# Changing a nanobody directed at the PC4 C-terminal domain protein

The target was a transcriptional coactivator p15 (PC4) C-terminal domain-containing protein from Eubacteriales.

Target sequence: MADIKFLITQELGVLGEGSKGWQKEINLISWNDRKAKLDIRDWGPEHERMGKGVTLSKAEAKELKHLLQDLDLDAMDIG

Starting nanobody, numbered sequentially along the chain: QVQLQESGGGLVQAGGSLRVSCAASGRTDDTAIYAWFRQAPGKEREFLAAMIFDEFTNYGDSVRGRFTISRDYAKNSVDLQLDGLRPEDTAVYYCAADPYVPTSGVSDDFAYWGQGTQVTVSS

The two are predicted to dock like this:
Amino acid sequence: MADIKFLITQELGVLGEGSKGWQKEINLISWNDRKAKLDIRDWGPEHERMGKGVTLSKAEAKELKHLLQDLDLDAMDIG
Amino acid sequence: QVQLQESGGGLVQAGGSLRVSCAASGRTDDTAIYAWFRQAPGKEREFLAAMIFDEFTNYGDSVRGRFTISRDYAKNSVDLQLDGLRPEDTAVYYCAADPYVPTSGVSDDFAYWGQGTQVTVSS
Repeated sequence: MADIKFLITQELGVLGEGSKGWQKEINLISWNDRKAKLDIRDWGPEHERMGKGVTLSKAEAKELKHLLQDLDLDAMDIG
Repeated sequence: QVQLQESGGGLVQAGGSLRVSCAASGRTDDTAIYAWFRQAPGKEREFLAAMIFDEFTNYGDSVRGRFTISRDYAKNSVDLQLDGLRPEDTAVYYCAADPYVPTSGVSDDFAYWGQGTQVTVSS
């Protein structure tokens, strides 16, 4: 049986906490021994389980940073 | 809540092929893993294949190279193509799904299960 191989190469931060010890995290993750990418997803306690998330290339992460820097989140109608 | 319904089982001769399908309905947008298992009478449930994040595929050793898992977005189904069938592949084939994936190994601790579809391979 072939398993997904992942390695959190750098823990970058916690974006939010959920219930039962789950957290939404941003990390650098290497999938299947490939170069690490920025990754945002929910993680269970001790990283024993993970939810569906998004993975960003370096180029995508740079564009996201640029777009977010132009937002006034406090003025926006978001929850 | 996710509902899973398997279809496509039946009787096939050894060496033949069959395609089983797992139709998913309900809140499927956050499902992280779909998996296929089988269970023959008197045996433990056996892992066959998984599709994780609609992208990564894993296979059990006994079926690697013979079975292929795929995603059909139009039908919202996860299919398992069974090739080179042998009498020992005779079993009830089950689909399972979970919003979360264990980070080590494969577990049969899934949140949602289908009712199963019978595959019978005659010699």

All structures and effects described here were computed, and none was confirmed by experiment.

## E55R and N58S

The first variant carried E55R and N58S, both in the binder's CDR2. E55 had no stable contact with the target, while N58 rested against target A2 and hydrogen-bonded to its backbone. Predicted binding was better than that of the starting design.

R55 formed a hydrogen bond to the target's strand residue T55, and S58 bonded to the backbone of target M1. Arginine's long reach may have supplied the gain, although the two changes were not tested apart. This variant became the working design.

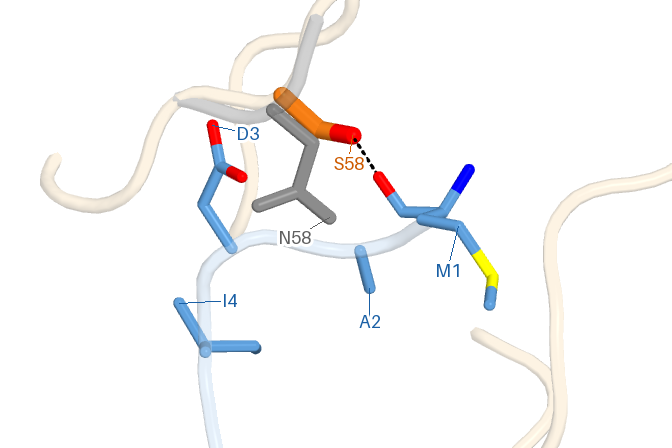
N58S beside target M1, A2, D3 and I4, with the old side chain in gray, the new one in orange and target residues in blue. Each close-up shows one of several predicted models, with close polar atoms joined by dashes; the text follows the consensus of the predictions, so the two can differ.

## D30M and Y100I

D30M changed a CDR1 residue that only grazed target K52, and Y100I changed a CDR3 residue that lay against target W22 and G51. In the prediction, the pair appeared strongly detrimental to binding.

M30 remained peripheral. I100 touched target W22 and R49 but no longer G51. A branched side chain probably replaced the broad face of a ring poorly, though D30M may have shared the blame. Neither change was kept.

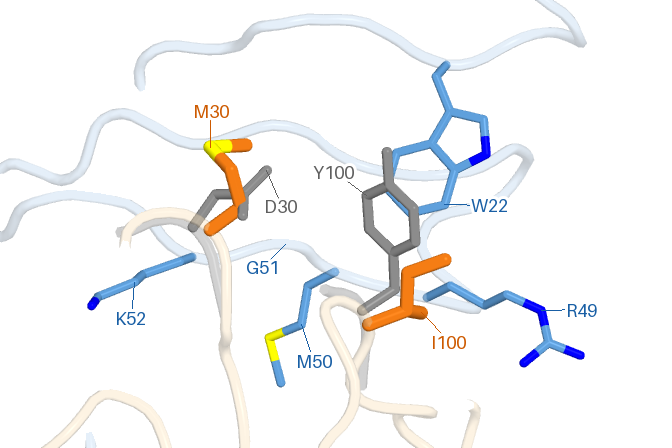
Y100I and D30M with target W22, R49, M50, G51 and K52.

## P99L and T103R

P99L and T103R both lay in CDR3. P99 brushed target M50, G51 and K52. T103 nestled against target F6, E48 and M50 and hydrogen-bonded to the backbone of H47 and E48, including a bond between the two main chains. Placed in the working design, the changes seemed unfavorable to predicted binding.

L99 made no lasting contact, and R103 only skimmed the target, without threonine's hydrogen bonds. New contacts from binder F47, Y100 and V101 did not compensate. Arginine was probably too long for the site, and losing proline may also have relaxed the loop. Both were dropped.

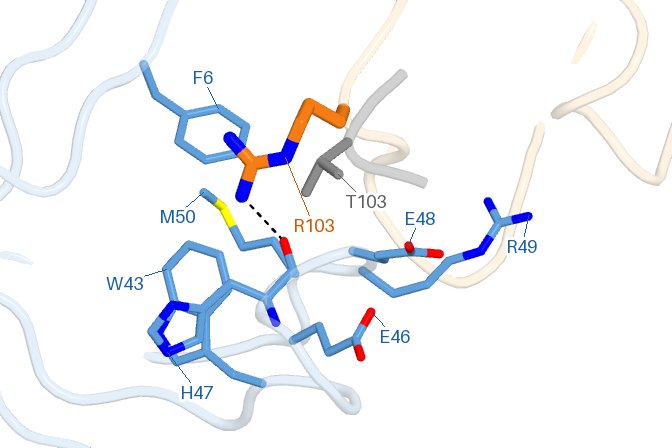
T103R with target F6, W43 and the loop from E46 to M50.

## A32G and Y100R

A32G removed a CDR1 methyl group that touched target K52, while Y100R replaced the ring lying against target W22 and G51. The target was predicted to find this variant a looser partner.

G32 lost its contact. R100 still met W22 but brought a positive charge close to target R49. Binder F53 lost target W31 and R41, and binder D54 lost its salt bridge to K52, although D29 and F53 made new contacts. Charge repulsion and a disturbed CDR2 were both plausible causes, and the pair was set aside.

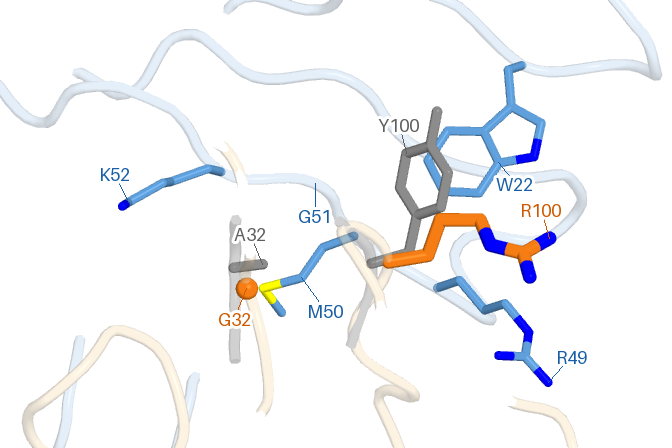
Y100R and A32G with target W22, R49, M50, G51 and K52.

## I52Q

I52Q changed the CDR2 isoleucine that sat against target I4. The binder's modelled hold on the target loosened greatly.

The variant could not be placed reliably on the target, so its contacts were unknown. A polar amide would be a poor substitute in a contact between two hydrocarbon side chains, and it may also have altered the shape of CDR2. I52 was retained.

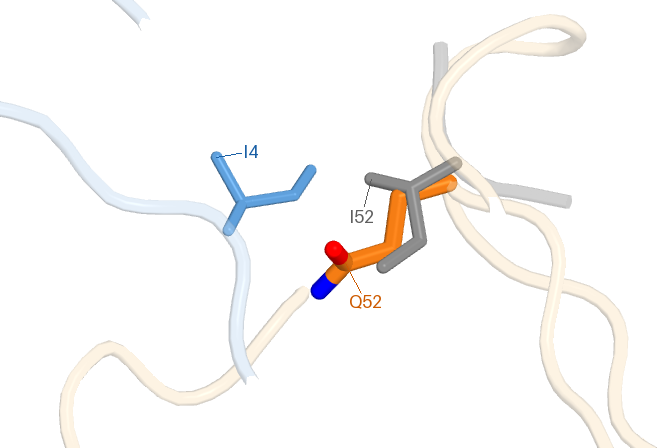
I52Q with target I4.

## T103Y

T103Y put an aromatic ring in place of the CDR3 threonine that touched target F6, E48 and M50 and bonded to the backbone of H47 and E48. Predicted binding was far worse than that of the working design.

No trustworthy arrangement of the complex emerged. Taken with the arginine variant, this suggested a site with room for only a small side chain, held close to the target's backbone. T103 stayed.

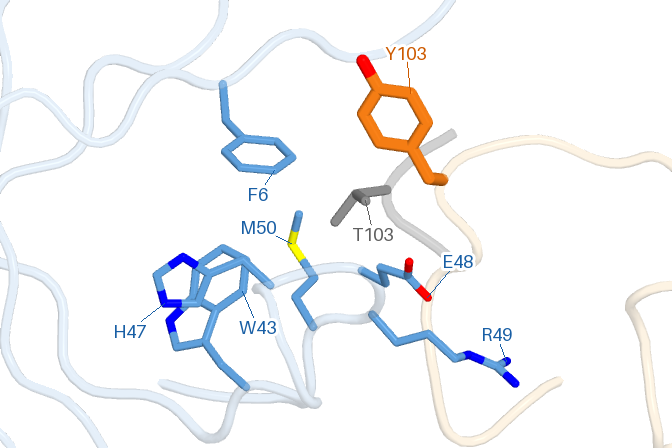
T103Y with target F6, W43, H47, E48, R49 and M50.

## P102S

P102S changed a CDR3 proline that made only glancing contact with target E48 and R49. The change appeared beneficial to computed binding.

S102 touched the same residues just as lightly, while binder Y100 gained contact with target M50. The contacts at position 102 did not explain the gain. Removing proline's constraint may have let neighboring residues settle more comfortably. P102S joined the working design.

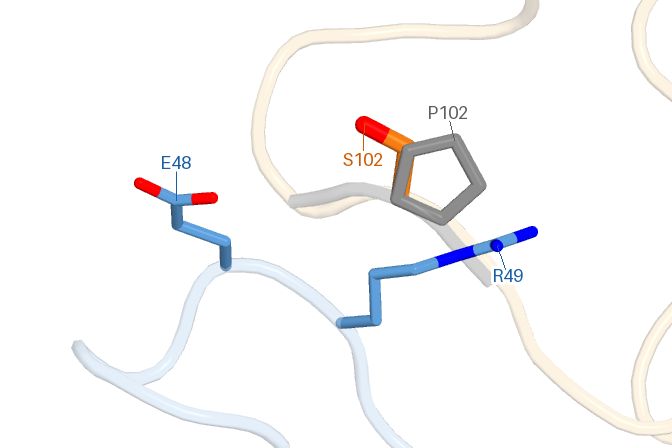
P102S with target E48 and R49.

## I52L and F53Y

I52L and F53Y changed adjacent CDR2 residues. I52 met target I4, and F53 lay among target W31, R41, M50 and K52. Together the changes seemed highly unfavorable to predicted binding.

The position of the binder on the target became uncertain. Leucine branches differently from isoleucine, and tyrosine adds a hydroxyl that needs space and a polar partner. Either could have upset a close fit, so even chemically conservative changes need not be harmless. Both were discarded.

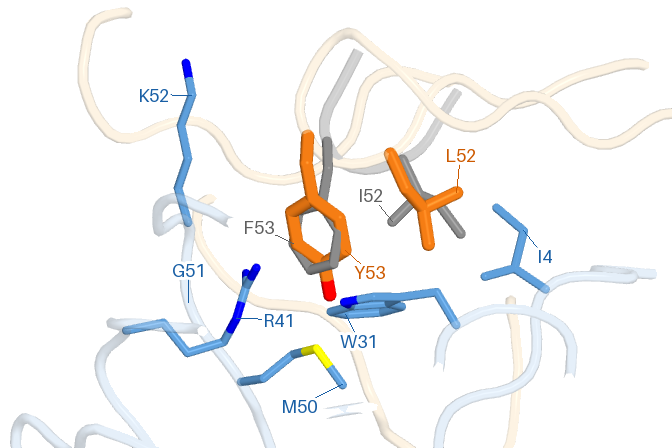
F53Y and I52L with target I4, W31, R41, M50, G51 and K52.

## Y100F

Y100F removed the hydroxyl from the CDR3 ring that now touched target W22, M50 and G51. The target was expected to find this variant an essentially unchanged partner.

F100 kept the same contacts. The hydroxyl therefore seemed dispensable, and the earlier isoleucine and arginine variants were consistent with the ring being the useful part. The working design kept Y100.

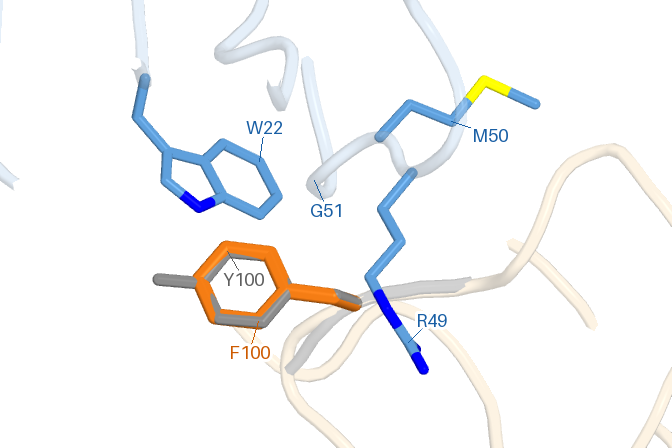
Y100F with target W22, R49, M50 and G51.

## V101I

V101I enlarged a CDR3 residue whose main chain hydrogen-bonded to that of target M50. The binder's predicted hold stayed about the same.

I101 preserved the bond and added contact with M50, while binder T103 picked up target R49. A main-chain bond can survive a change of side chain, and the extra carbon apparently added too little to matter. The change was not adopted.

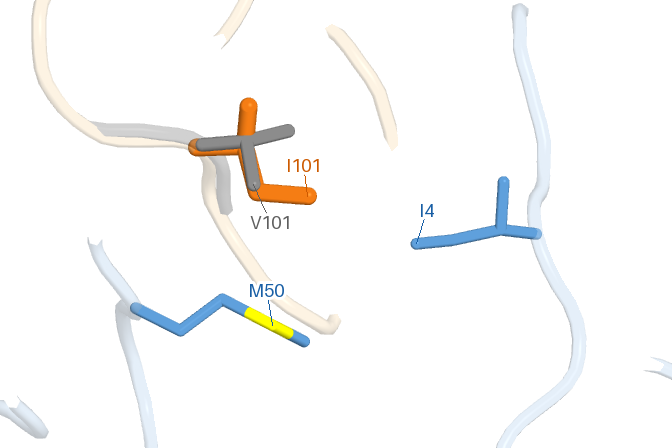
V101I with target I4 and M50.

## D29S and T31V

D29S and T31V changed CDR1 residues that only brushed target K52. Predicted binding was on par with that of the working design.

Both new residues remained at the fringe, and binder Y100 gained contact with target R49. Side chains so weakly engaged probably had little to lose or gain. Neither change was carried forward.

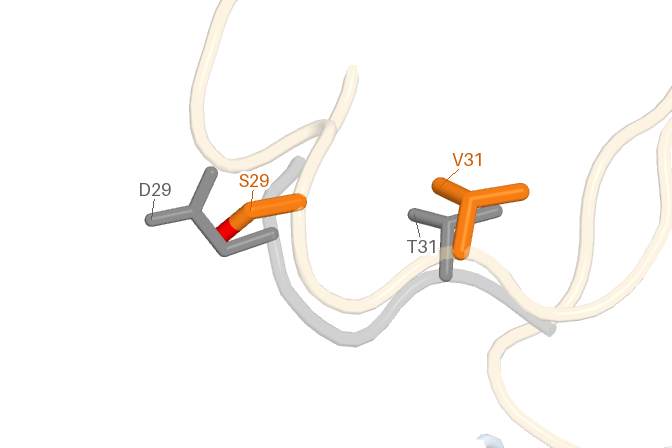
D29S and T31V, with no target residue close enough to be drawn.

## A32V

A32V enlarged the CDR1 alanine that rested against target K52. The change appeared detrimental to modelled binding.

V32 still touched K52, and binder D29 gained a backbone hydrogen bond to it. However, binder F53 lost its contact with that lysine and D54 lost its salt bridge. The bridge had also vanished in the variant containing A32G, suggesting that alanine was the size that best accommodated K52 beside CDR2. A32 was retained.

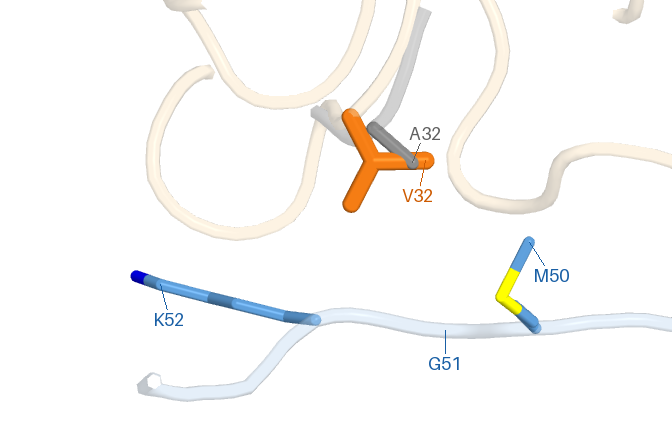
A32V with target M50, G51 and K52.

## T57I

T57I changed a CDR2 residue with no persistent target contact. In the working design, it seemed inconsequential for predicted binding.

I57 likewise stayed clear of the target, though binder F53 gained contact with target G51. The added hydrophobic surface presumably had nothing to bury itself against. T57 stayed.

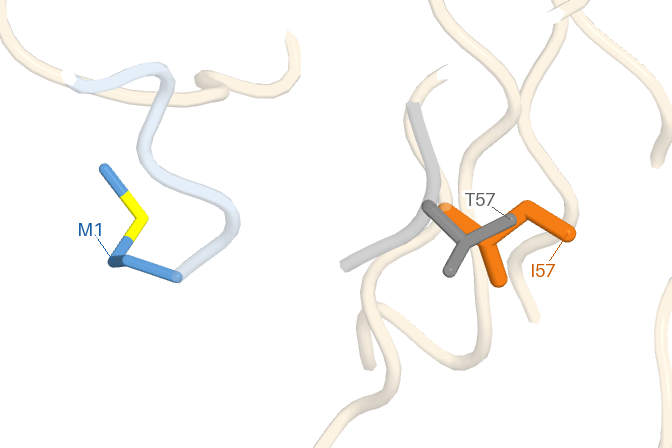
T57I with target M1.

## T31V

T31V was next made alone, at the CDR1 position that grazed target K52. The target was predicted to find the binder much the same partner as before.

V31 made only a faint contact, and binder Y100 again reached target R49. The threonine hydroxyl thus seemed to contribute little. The working design was left as it was.

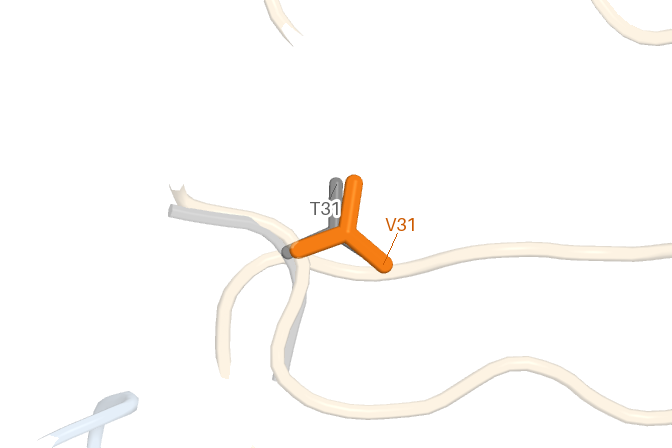
T31V, with no target residue near enough to be shown.

## T31S and D54N

T31S changed the same peripheral CDR1 residue, while D54N neutralized the CDR2 aspartate that formed a salt bridge with target K52. The binder's computed hold loosened.

S31 and N54 each made only slight contact with the lysine. Because position 31 had tolerated valine, the lost charge pair was the likelier cause, although D54N was not tested alone. Neither change was kept.

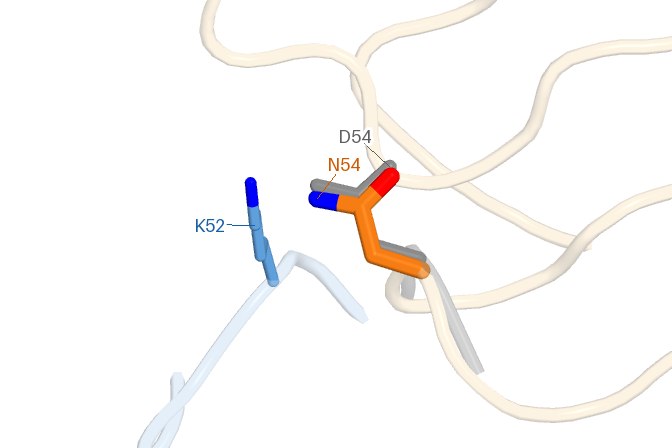
D54N with target K52.

## V101Y

V101Y placed a large ring at the CDR3 position whose main chain bonded to target M50. Predicted binding was better than that of the working design.

Y101 kept the bond and lay against both M50 and I4 of the target, while binder Y100 gained target R49. That last contact had also appeared in neutral variants, and I101 had reached M50 without benefit. The ring's ability to span M50 and I4 was therefore the likely advantage. V101Y was kept.

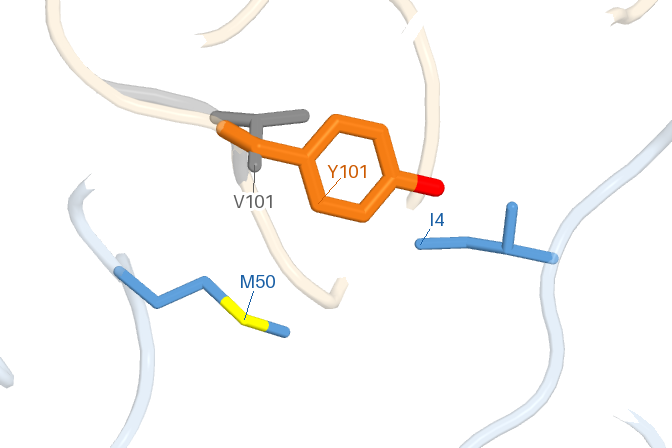
V101Y with target I4 and M50.

## The resulting design

The best design combined E55R, N58S, V101Y and P102S. It was predicted to bind far better than the starting nanobody, with moderate confidence in the modelled interface.

Final sequence: QVQLQESGGGLVQAGGSLRVSCAASGRTDDTAIYAWFRQAPGKEREFLAAMIFDRFTSYGDSVRGRFTISRDYAKNSVDLQLDGLRPEDTAVYYCAADPYYSTSGVSDDFAYWGQGTQVTVSS

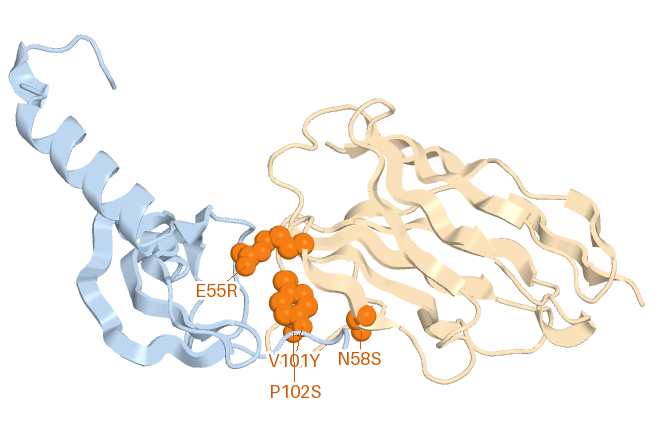
The final complex, with the target in pale blue, the binder in pale orange and side chains that differ from the start as orange spheres.

## What this target wants from a binder

The predictions favored a CDR3 fitted closely to the target loop from H47 to M50. This meant a small threonine at binder position 103 bonding to the target backbone, serine over proline at 102, and aromatic rings at 100 and 101, the first against target W22 and the second across I4 and M50. In the final model, binder D98 also paired with target R49.

In CDR2, they favored I52 against target I4, F53 among target W31, R41, M50 and K52, and a negative charge at 54 for K52, with CDR1's small A32 alongside. Binder F56 touched target I4 and W31 but was never varied. R55 and S58, favored as a pair, ended up hydrogen-bonded to target T55 and D3, respectively.

The predictions argued against bulk at binder positions 32 and 103 and glutamine at 52. Less certainly, because the changes came in pairs, they disfavored losing the ring at 100 or the charge at 54, and reshaping 52 and 53 together. The changes tried at positions 29, 31 and 57 offered no predicted gain.